The starting design was an antibody Fv modelled against carbonic anhydrase, with its heavy chain lying along a target helix and its light chain covering the loop that follows.

Target: MENKFATCLNCMDGRTQLPVINWIKDSYPVEYVDMITEPGIVGLLSAEKYDTGFLKKLNISTNQHGSRHIFVVGHHDCAGNPVSEELHKKQVLISVAVLKRLLPSLEVIGLWVDEKFEVNKL

Starting design: VH: EVQLVQSGAEVKKPGSSVKVSCKASGYTFEYDIMSWVRQAPGQGLEWMGEIIPLATRTYYAQKFQGRVTITADESTSTAYMELSSLRSEDTAVYYCARRDVADSDNERYWGQGTLVTVSS VL: NFMLTQPHSVSESPGKTVTISCTRSSGNFFIGAVQWYQQRPGSAPTTVIYRYDKRQSGVPDRFSGSIDSSSNSASLTISGLKTEDEADYYCQSLDLINGGWVFGGGTKLTVL

Computed backbone of the complex, before any changes:
């Protein structure tokens, strides 16, 4: 019994959202992508600075919608997380580990959106 | 094959500290979570804390907060657990345990254990 | 904080089936964060079940895990019991609030 939803933890930056949604739907057997956004979300996740509002959204997506795939997305030229690309990619991987600690039953996948808006699995 | 090899047994005096090592091989050390668990003689398992080596991020059981320090050295793929202000009730076998998060499978692997004896 | 309660001991004959319970005192199990460990005398623990119902590599399919939300309990079931299954068994669950792990008190399985 495959669920129809994926969860995407993405930056609020609108330039990246459609490329990521399309990549997820092309790569995984899901019909819908729950988009949970924050400015500089990877910086927040890797520092464990998420609040109860974020956790509520994550809970709705994973428990009520039954999402089994969680995507954590960093991207080039992120105003909300103004760090080097190398550090930002490392923060994506840290965020993956932090989320797997909290949600060990779910697949958590790190993604990078480059300057050409191409999506890369980390 | 995943292997976790711990340092040898130690005998310590009350009030001293012990540092147990856990050398990992067969996987990418920095991406997984390393936990520390102890077992006093004739008793059950007790979680002490864990580290995400990639972030140098630690989590400690409340009981051990202030006495335990967990560290990792990515260059040697080795985790460490240091317990200070030792008492006789800290006599136990100390285990490291790896949680595989790289493949989203979360399999668990254990070290062989390190006996720490605290006696005057 | 919560406690995980296991029976202190269970026994059963070779070839039979045994179920070891693990009841959580408060809050629901997070189903992906339930493990079962086997420990033979004088040995380190080994993992038999992770993510409540997944067998660790090398564990026979006669070991299975389940959760019953109505009783707020996890169960380890061992069918076709063998004398080599005689061991202590521990459940483990995640404390989402405090970010730590809790072990059950352990169950001694005797195969008579």
């Amino acid at each position: 019994m495959e669920n129809k939803f994926a969860t995407c933890l993405n930056c609020m930056d609108g330039r990246t959202q459609l490329p990521v949604i399309n990549w997820i739907k092309d790569s995984y057997p899901v019909e819908y992508v729950d988009m949970i956004t924050e400015p500089g979300i990877v910086g927040l996740l890797s520092a464990e600075k998420y609040d109860t509002g974020f956790l509520k959204k994550l809970n709705i997506s994973t428990n009520q919608h039954g999402s089994r795939h969680i995507f954590v997305v960093g991207h080039h030229d992120c105003a909300g997380n103004p760090v080097s690309e190398e550090l930002h990619k490392k923060q994506v991987l840290i965020s993956v580990a932090v989320l797997k600690r909290l949600l060990p039953s779910l697949e958590v996948i790190g993604l990078w959106v480059d300057e050409k808006f191409e999506v890369n699995k980390l | 094959e995943v292997q976790l090899v711990q340092s040898g047994a130690e005998v310590k005096k009350p009030g001293s500290s012990v540092k147990v090592s856990c050398k990992a091989s067969g996987y990418t050390f920095e991406y997984d979570i390393m936990s520390w668990v102890r077992q006093a003689p004739g008793q059950g398992l007790e979680w002490m804390g864990e580290i995400i080596p990639l972030a140098t991020r630690t989590y400690y059981a409340q009981k051990f907060q202030g006495r335990v320090t967990i560290t990792a050295d990515e260059s040697t793929s080795t985790a460490y657990m240091e317990l200070s202000s030792l008492r006789s009730e800290d006599t136990a076998v100390y285990y490291c345990a790896r949680r595989d998060v790289a493949d989203s499978d979360n399999e668990r692997y254990w070290g062989q254990g390190t006996l720490v004896t605290v006696s005057s | 904080n919560f406690m995980l309660t296991q029976p202190h001991s269970v026994s059963e004959s070779p070839g039979k089936t045994v179920t070891i319970s693990c009841t959580r005192s408060s809050g629901n199990f997070f189903i992906g964060a339930v493990q079962w460990y086997q420990q033979r005398p004088g040995s380190a623990p080994t993992t038999v079940i992770y993510r409540y119902d997944k067998r660790q590599s090398g564990v026979p399919d006669r070991f299975s895990g389940s959760i019953d939300s109505s009783s707020n309990s996890a169960s380890l079931t061992i069918s076709g019991l063998k004398t080599e299954d005689e061991a202590d068994y521990y459940c483990q669950s995640l404390d989402l609030i405090n970010g730590g792990w809790v072990f059950g008190g352990g169950t001694k399985l005797t195969v008579l």

Residues are numbered sequentially along each chain. Heavy Y31, I52, L54 and A55 covered the helix face formed by target K90, L93, I94, A97 and V98. Heavy E50 paired with target R101, while heavy R57 and Y59 held target E48. Light F30, A33 and L94 gathered around target P104. All structures and changes in binding described here were computed, and none was measured.

## Trial 1: heavy 50 and light 32

Heavy E50->W with light G32->V ranked far worse than the starting design, which remained the reference. Heavy E50 had formed a salt bridge with target R101, and light G32 had only grazed target P104 and S105. The variant could not be placed reliably. Replacing the arginine's charge partner with a bulky neutral ring was a plausible cause, though neither swap was tested alone.

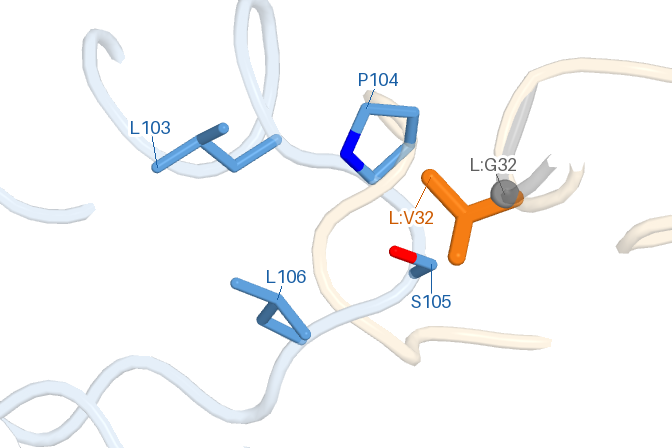
Light G32->V, overlaid on the earlier pose near target P104 and S105, with the old side chain gray, the new one orange and target residues blue. Each close-up shows one of several predicted models, with close polar atoms joined by dashes; the description keeps to bonds found in a majority of the models.

## Trial 2: heavy 57 and 59

Together, heavy R57->H and Y59->D were predicted to weaken binding greatly. The arginine had made a salt bridge with target E48 and a hydrogen bond to the target S46 backbone. The tyrosine had hydrogen-bonded to the same glutamate and rested against target R101. No dependable pose emerged, perhaps because histidine is shorter and mostly neutral, while aspartate would face an acid with another acid.

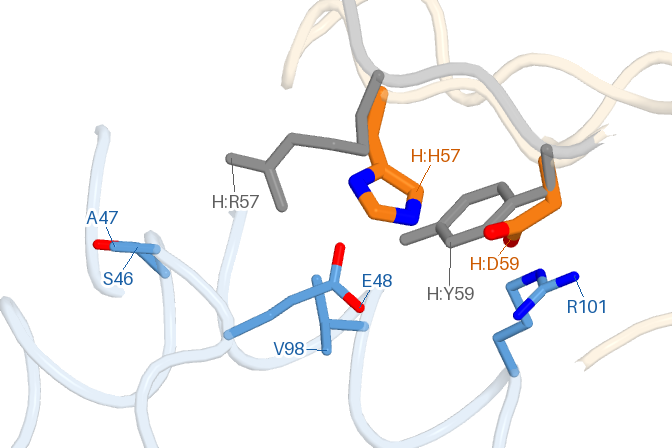
Heavy R57->H and Y59->D, overlaid on the earlier pose near target S46, E48 and R101.

## Trial 3: heavy 104 and light 99

Heavy S104->E and light G99->D produced a much poorer predicted binder. The serine had lain against target E107, and the glycine backbone had hydrogen-bonded to target R101. The new contacts were uncertain. Either added carboxylate might have been unwelcome near the target's acidic residues, but their effects could not be separated.

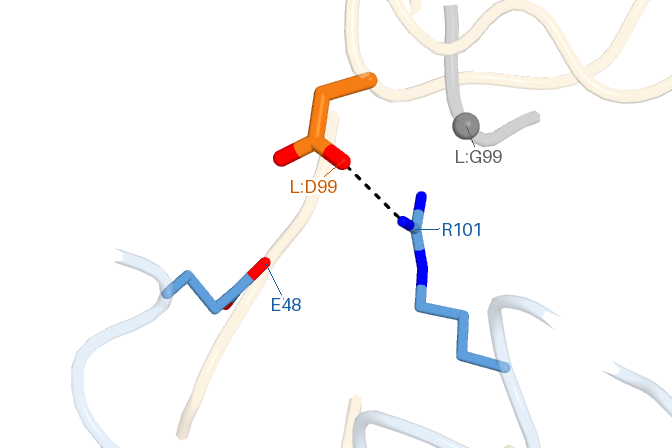
Light G99->D with target E48 and R101.

## Trial 4: heavy 33 and light 30

Predicted affinity decreased sharply with heavy I33->Y and light F30->I. Heavy I33 had flanked target R101, and light F30 had covered target L103 and P104. Tyrosine may have crowded the arginine, or isoleucine may have fitted the loop less well, but there was no trustworthy pose to settle the matter.

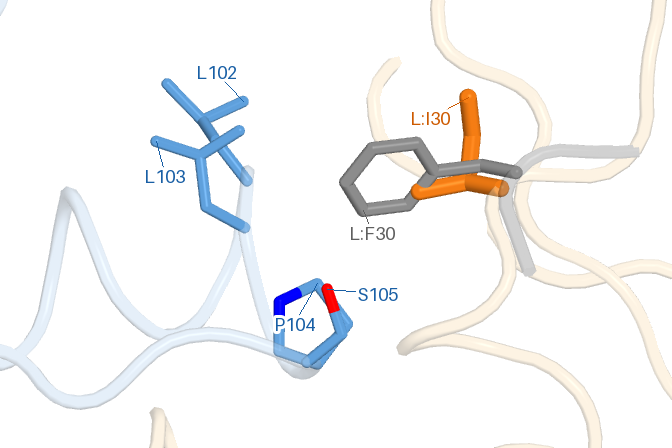
Light F30->I, overlaid on the earlier pose near target L103 and P104.

## Trial 5: light 33

The single swap light A33->G ranked better and became the reference. Alanine had pressed on target P104, whereas glycine only brushed target P104 and S105. Light F30 lost its contact with target L103, and light R51 its hydrogen bond to the target S105 backbone. In exchange, heavy I33 and V101 reached target A97, and the heavy D103 backbone bonded to target K100. Removing a methyl group beside the loop apparently let the heavy chain settle against the helix.

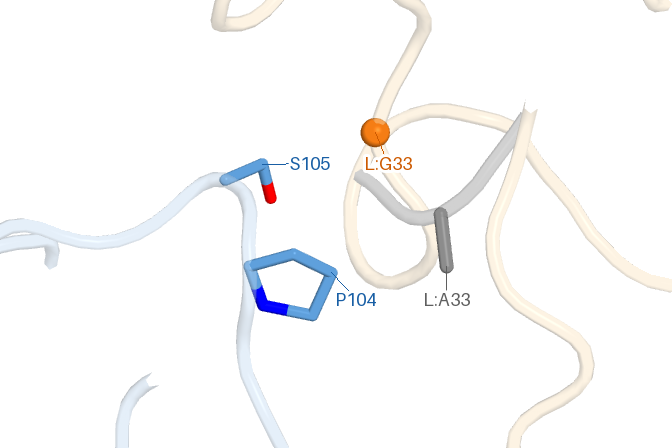
Light A33->G with target P104 and S105.

## Trial 6: heavy 54 and light 99

Heavy L54->P with light G99->K ranked far worse than the new reference. The leucine had spanned target K90, L93 and I94, and the glycine backbone had bonded to target R101. The variant found no convincing placement. Proline might have both shrunk the nonpolar contact and distorted its own loop, although this trial alone could not assign the loss.

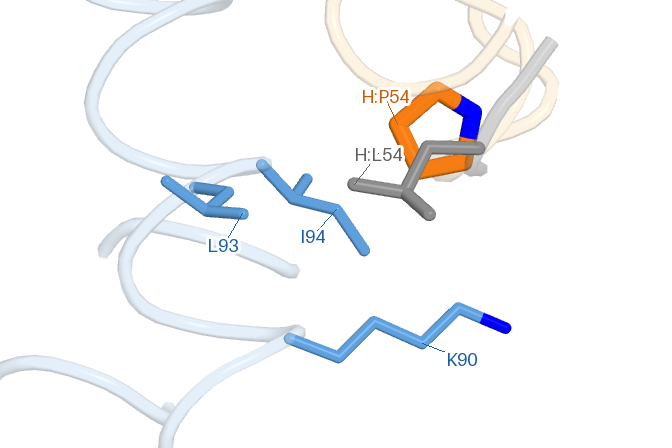
Heavy L54->P, overlaid on the earlier pose near target K90, L93 and I94.

## Trial 7: heavy 99 and light 31

Heavy R99->K and light I31->F left predicted affinity about the same and were not kept. The arginine had sat near the like charge of target R101; lysine instead hydrogen-bonded to the target K100 backbone. Light I31 had touched target N63 and bonded through its backbone to target S105, while phenylalanine lay against target L58, L102 and L103. Other light-chain contacts shifted too, with light L94 leaving target P104, so gains and losses may have cancelled.

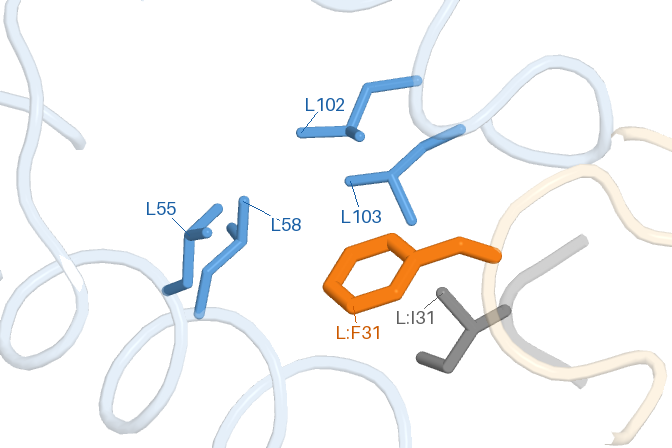
Light I31->F near target L58, L102 and L103, with the old binder overlaid on the new pose.

## Trial 8: heavy 104 and light 94

Heavy S104->D and light L94->F were predicted to strengthen binding, and both were carried forward. Where serine had touched target E107, aspartate formed a salt bridge with target K121, despite lying close to that glutamate. Phenylalanine kept the leucine's contact with target P104 and extended to target R101, and light W101 also came to rest on the proline. Aromatic rings stack well on proline and arginine, but either swap could have supplied the gain.

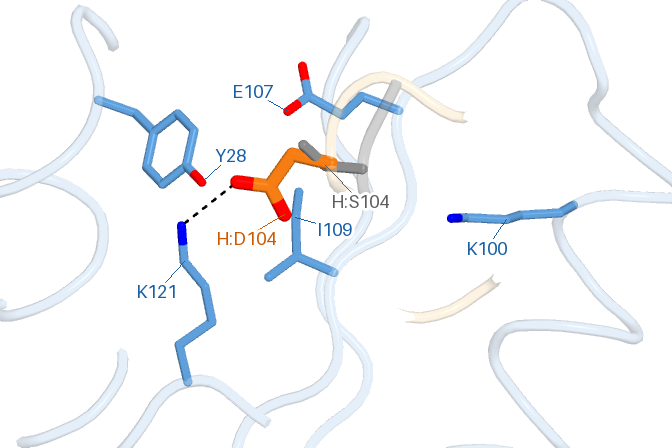
Heavy S104->D with target K100, E107 and K121.

## Trial 9: light 96 and 99

Light L96->Q with light G99->K gave a better predicted binder, which became the reference. Leucine had leaned on target L102; glutamine hydrogen-bonded to that residue's backbone, a sensible match for a loop with available peptide groups. Lysine preserved the glycine's backbone bond to target R101, although heavy R99 now lay close to that positive charge. The swaps shared the credit, and the acceptance of lysine here suggested that proline had been the main problem in trial 6.

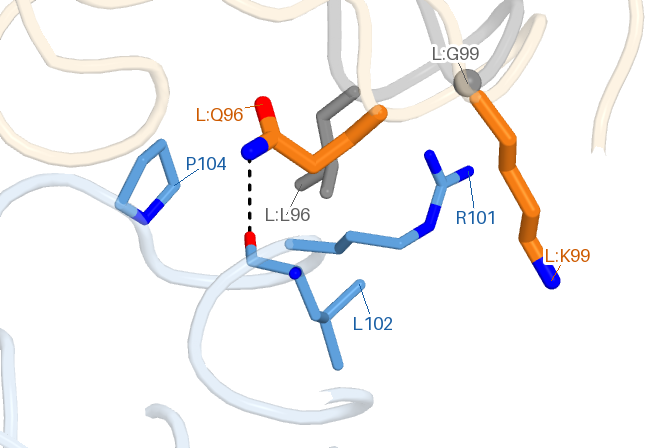
Light L96->Q and G99->K with target R101, L102 and P104.

## Trial 10: light 31

Light I31->V ranked about level with the reference, which was retained. Isoleucine had rested on target N63, while the shorter valine only skimmed it and the target loop from L102 to S105. Heavy R99 also drew away from target R101. The lost contact was probably minor, or was offset by reduced repulsion.

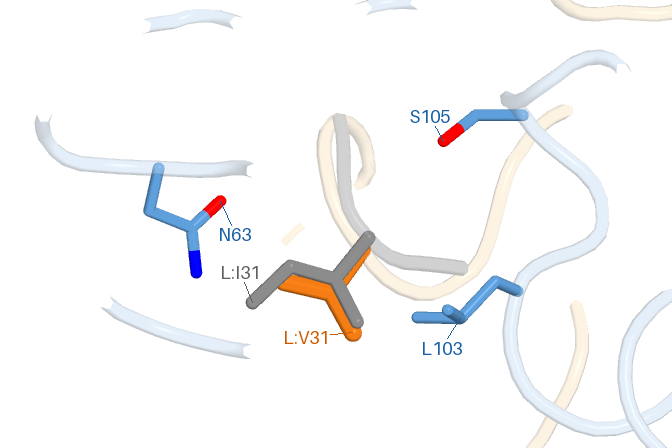
Light I31->V with target N63, L103 and S105.

## Trial 11: heavy 54 and light 100

With heavy L54->E and light G100->V, predicted affinity decreased. Glutamate still touched target K90 and I94 but lost the leucine's contact with target L93. Neither residue at light 100 met the target consistently. A charge on the largely nonpolar helix face was the more evident cost, though valine could have altered its loop's shape.

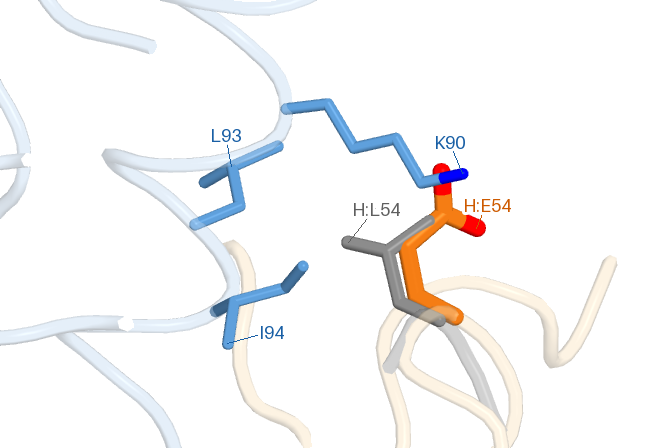
Heavy L54->E with target K90, L93 and I94.

## Trial 12: heavy 59

Heavy Y59->R alone made a far poorer predicted binder. Tyrosine had hydrogen-bonded to target E48 while lying against both it and target R101. The variant had no reliable pose. Arginine might seem a good partner for the glutamate, but it presumably sacrificed the ring's fit and brought positive charge beside target R101.

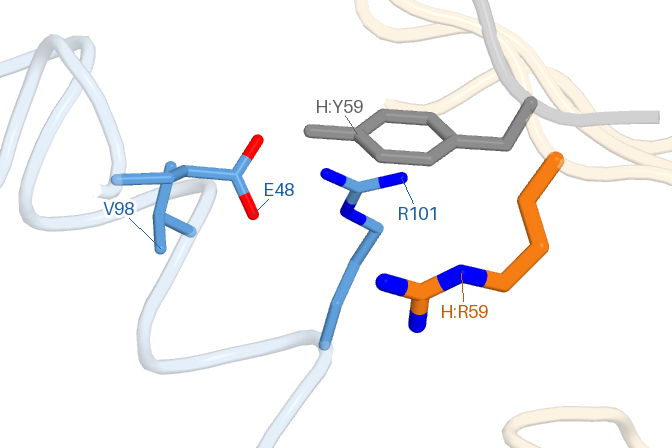
Heavy Y59->R, overlaid on the earlier pose near target E48, V98 and R101.

## Trial 13: heavy 54 and light 31

Pairing heavy L54->E with light I31->V was predicted to weaken binding. Glutamate gained a salt bridge with target K90 but again lost target L93, and valine again scarcely reached target N63. Added packing by heavy I52 and V101 came with the loss of a backbone bond from heavy D100 to target K100. Since the valine swap alone had changed little, glutamate was the likely cause, suggesting that nonpolar coverage mattered more here than an ion pair.

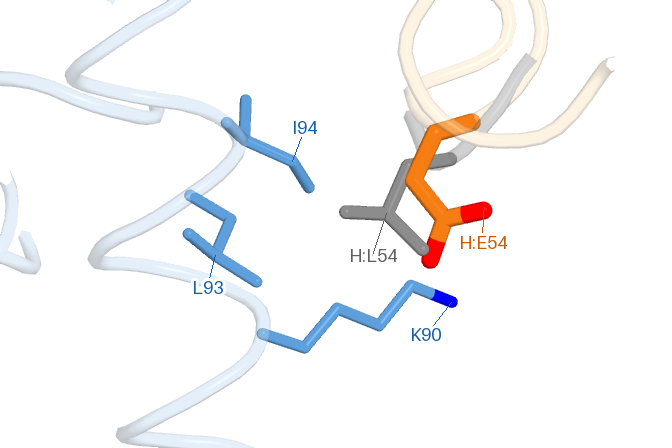
Heavy L54->E beside target K90, L93 and I94.

## Trial 14: light 30

Predicted affinity was essentially unchanged by light F30->G, and the reference stood. By this stage the phenylalanine's contact was a backbone hydrogen bond to target S105. Glycine hardly met that serine, but light I31 took up a backbone bond to it and moved from target N63 to L103. The ring seemed dispensable in this setting, perhaps because its neighbour compensated.

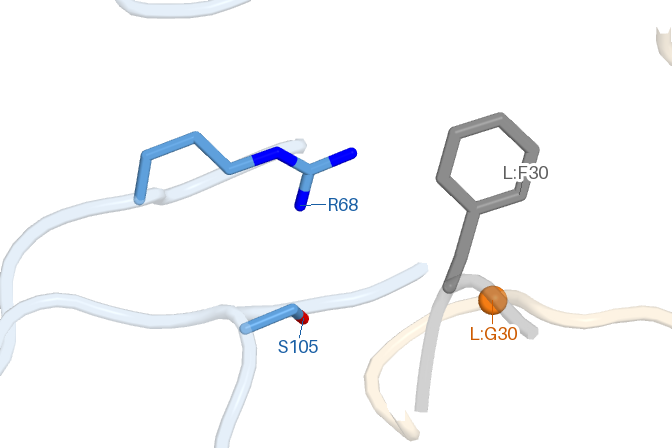
Light F30->G with target R68 and S105.

## Trial 15: heavy 52 and 101

Heavy I52->L and V101->L ranked about the same as the reference and were not adopted. Both positions kept their contact with target A97. Heavy L101 retained the backbone bond to target K100 and leaned on that lysine instead of target V96. With other contacts gained and lost nearby, the helix appeared to tolerate these similar aliphatic shapes.

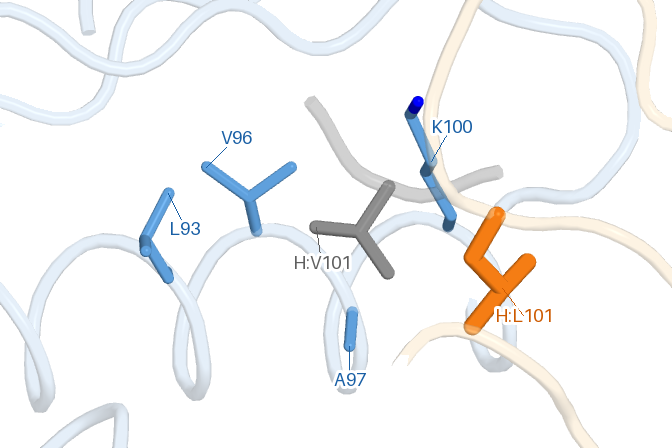
Heavy V101->L with target V96, A97 and K100.

## The resulting design

The best design came from trial 9 and ranked far better than the start, with a confidently modelled interface. It carried heavy S104->D and light A33->G, L94->F, L96->Q and G99->K.

Final design: VH: EVQLVQSGAEVKKPGSSVKVSCKASGYTFEYDIMSWVRQAPGQGLEWMGEIIPLATRTYYAQKFQGRVTITADESTSTAYMELSSLRSEDTAVYYCARRDVADDDNERYWGQGTLVTVSS VL: NFMLTQPHSVSESPGKTVTISCTRSSGNFFIGGVQWYQQRPGSAPTTVIYRYDKRQSGVPDRFSGSIDSSSNSASLTISGLKTEDEADYYCQSFDQINKGWVFGGGTKLTVL

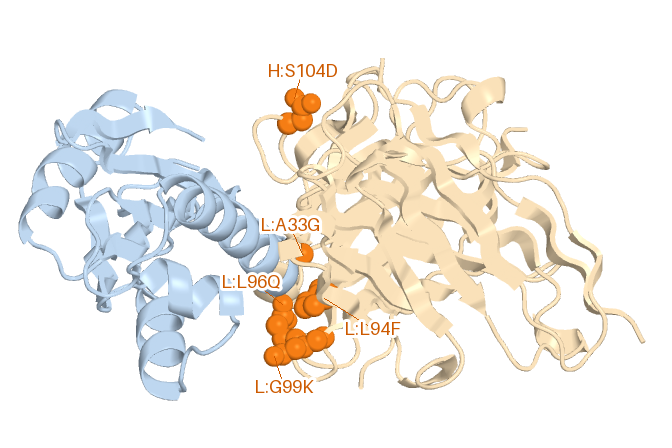
The final complex, with the target pale blue, the binder pale orange and side chains that differ from the start as orange spheres.

## What the predictions favored

On the target helix, the predictions favored nonpolar side chains: leucine at heavy 54 over target L93 and I94, and aliphatic residues at heavy 33, 52 and 101 around target A97. At target E48 and R101, they favored keeping an acid at heavy 50, arginine at heavy 57 and tyrosine at heavy 59, although only the tyrosine was tested alone.

Along the target loop, they favored glycine at light 33 and, on the evidence of paired swaps, an aromatic ring at light 94 and a hydrogen-bonding amide at light 96. Light 99 held target R101 through its backbone as either glycine or lysine. Aspartate at heavy 104 was less clearly important, since its salt bridge did not persist in the final model, and light 30 and 31 tolerated some change in the later designs.

The swaps to avoid were those that put proline or an acid at heavy 54, or disturbed the arrangement of charges and the tyrosine ring around target E48 and R101.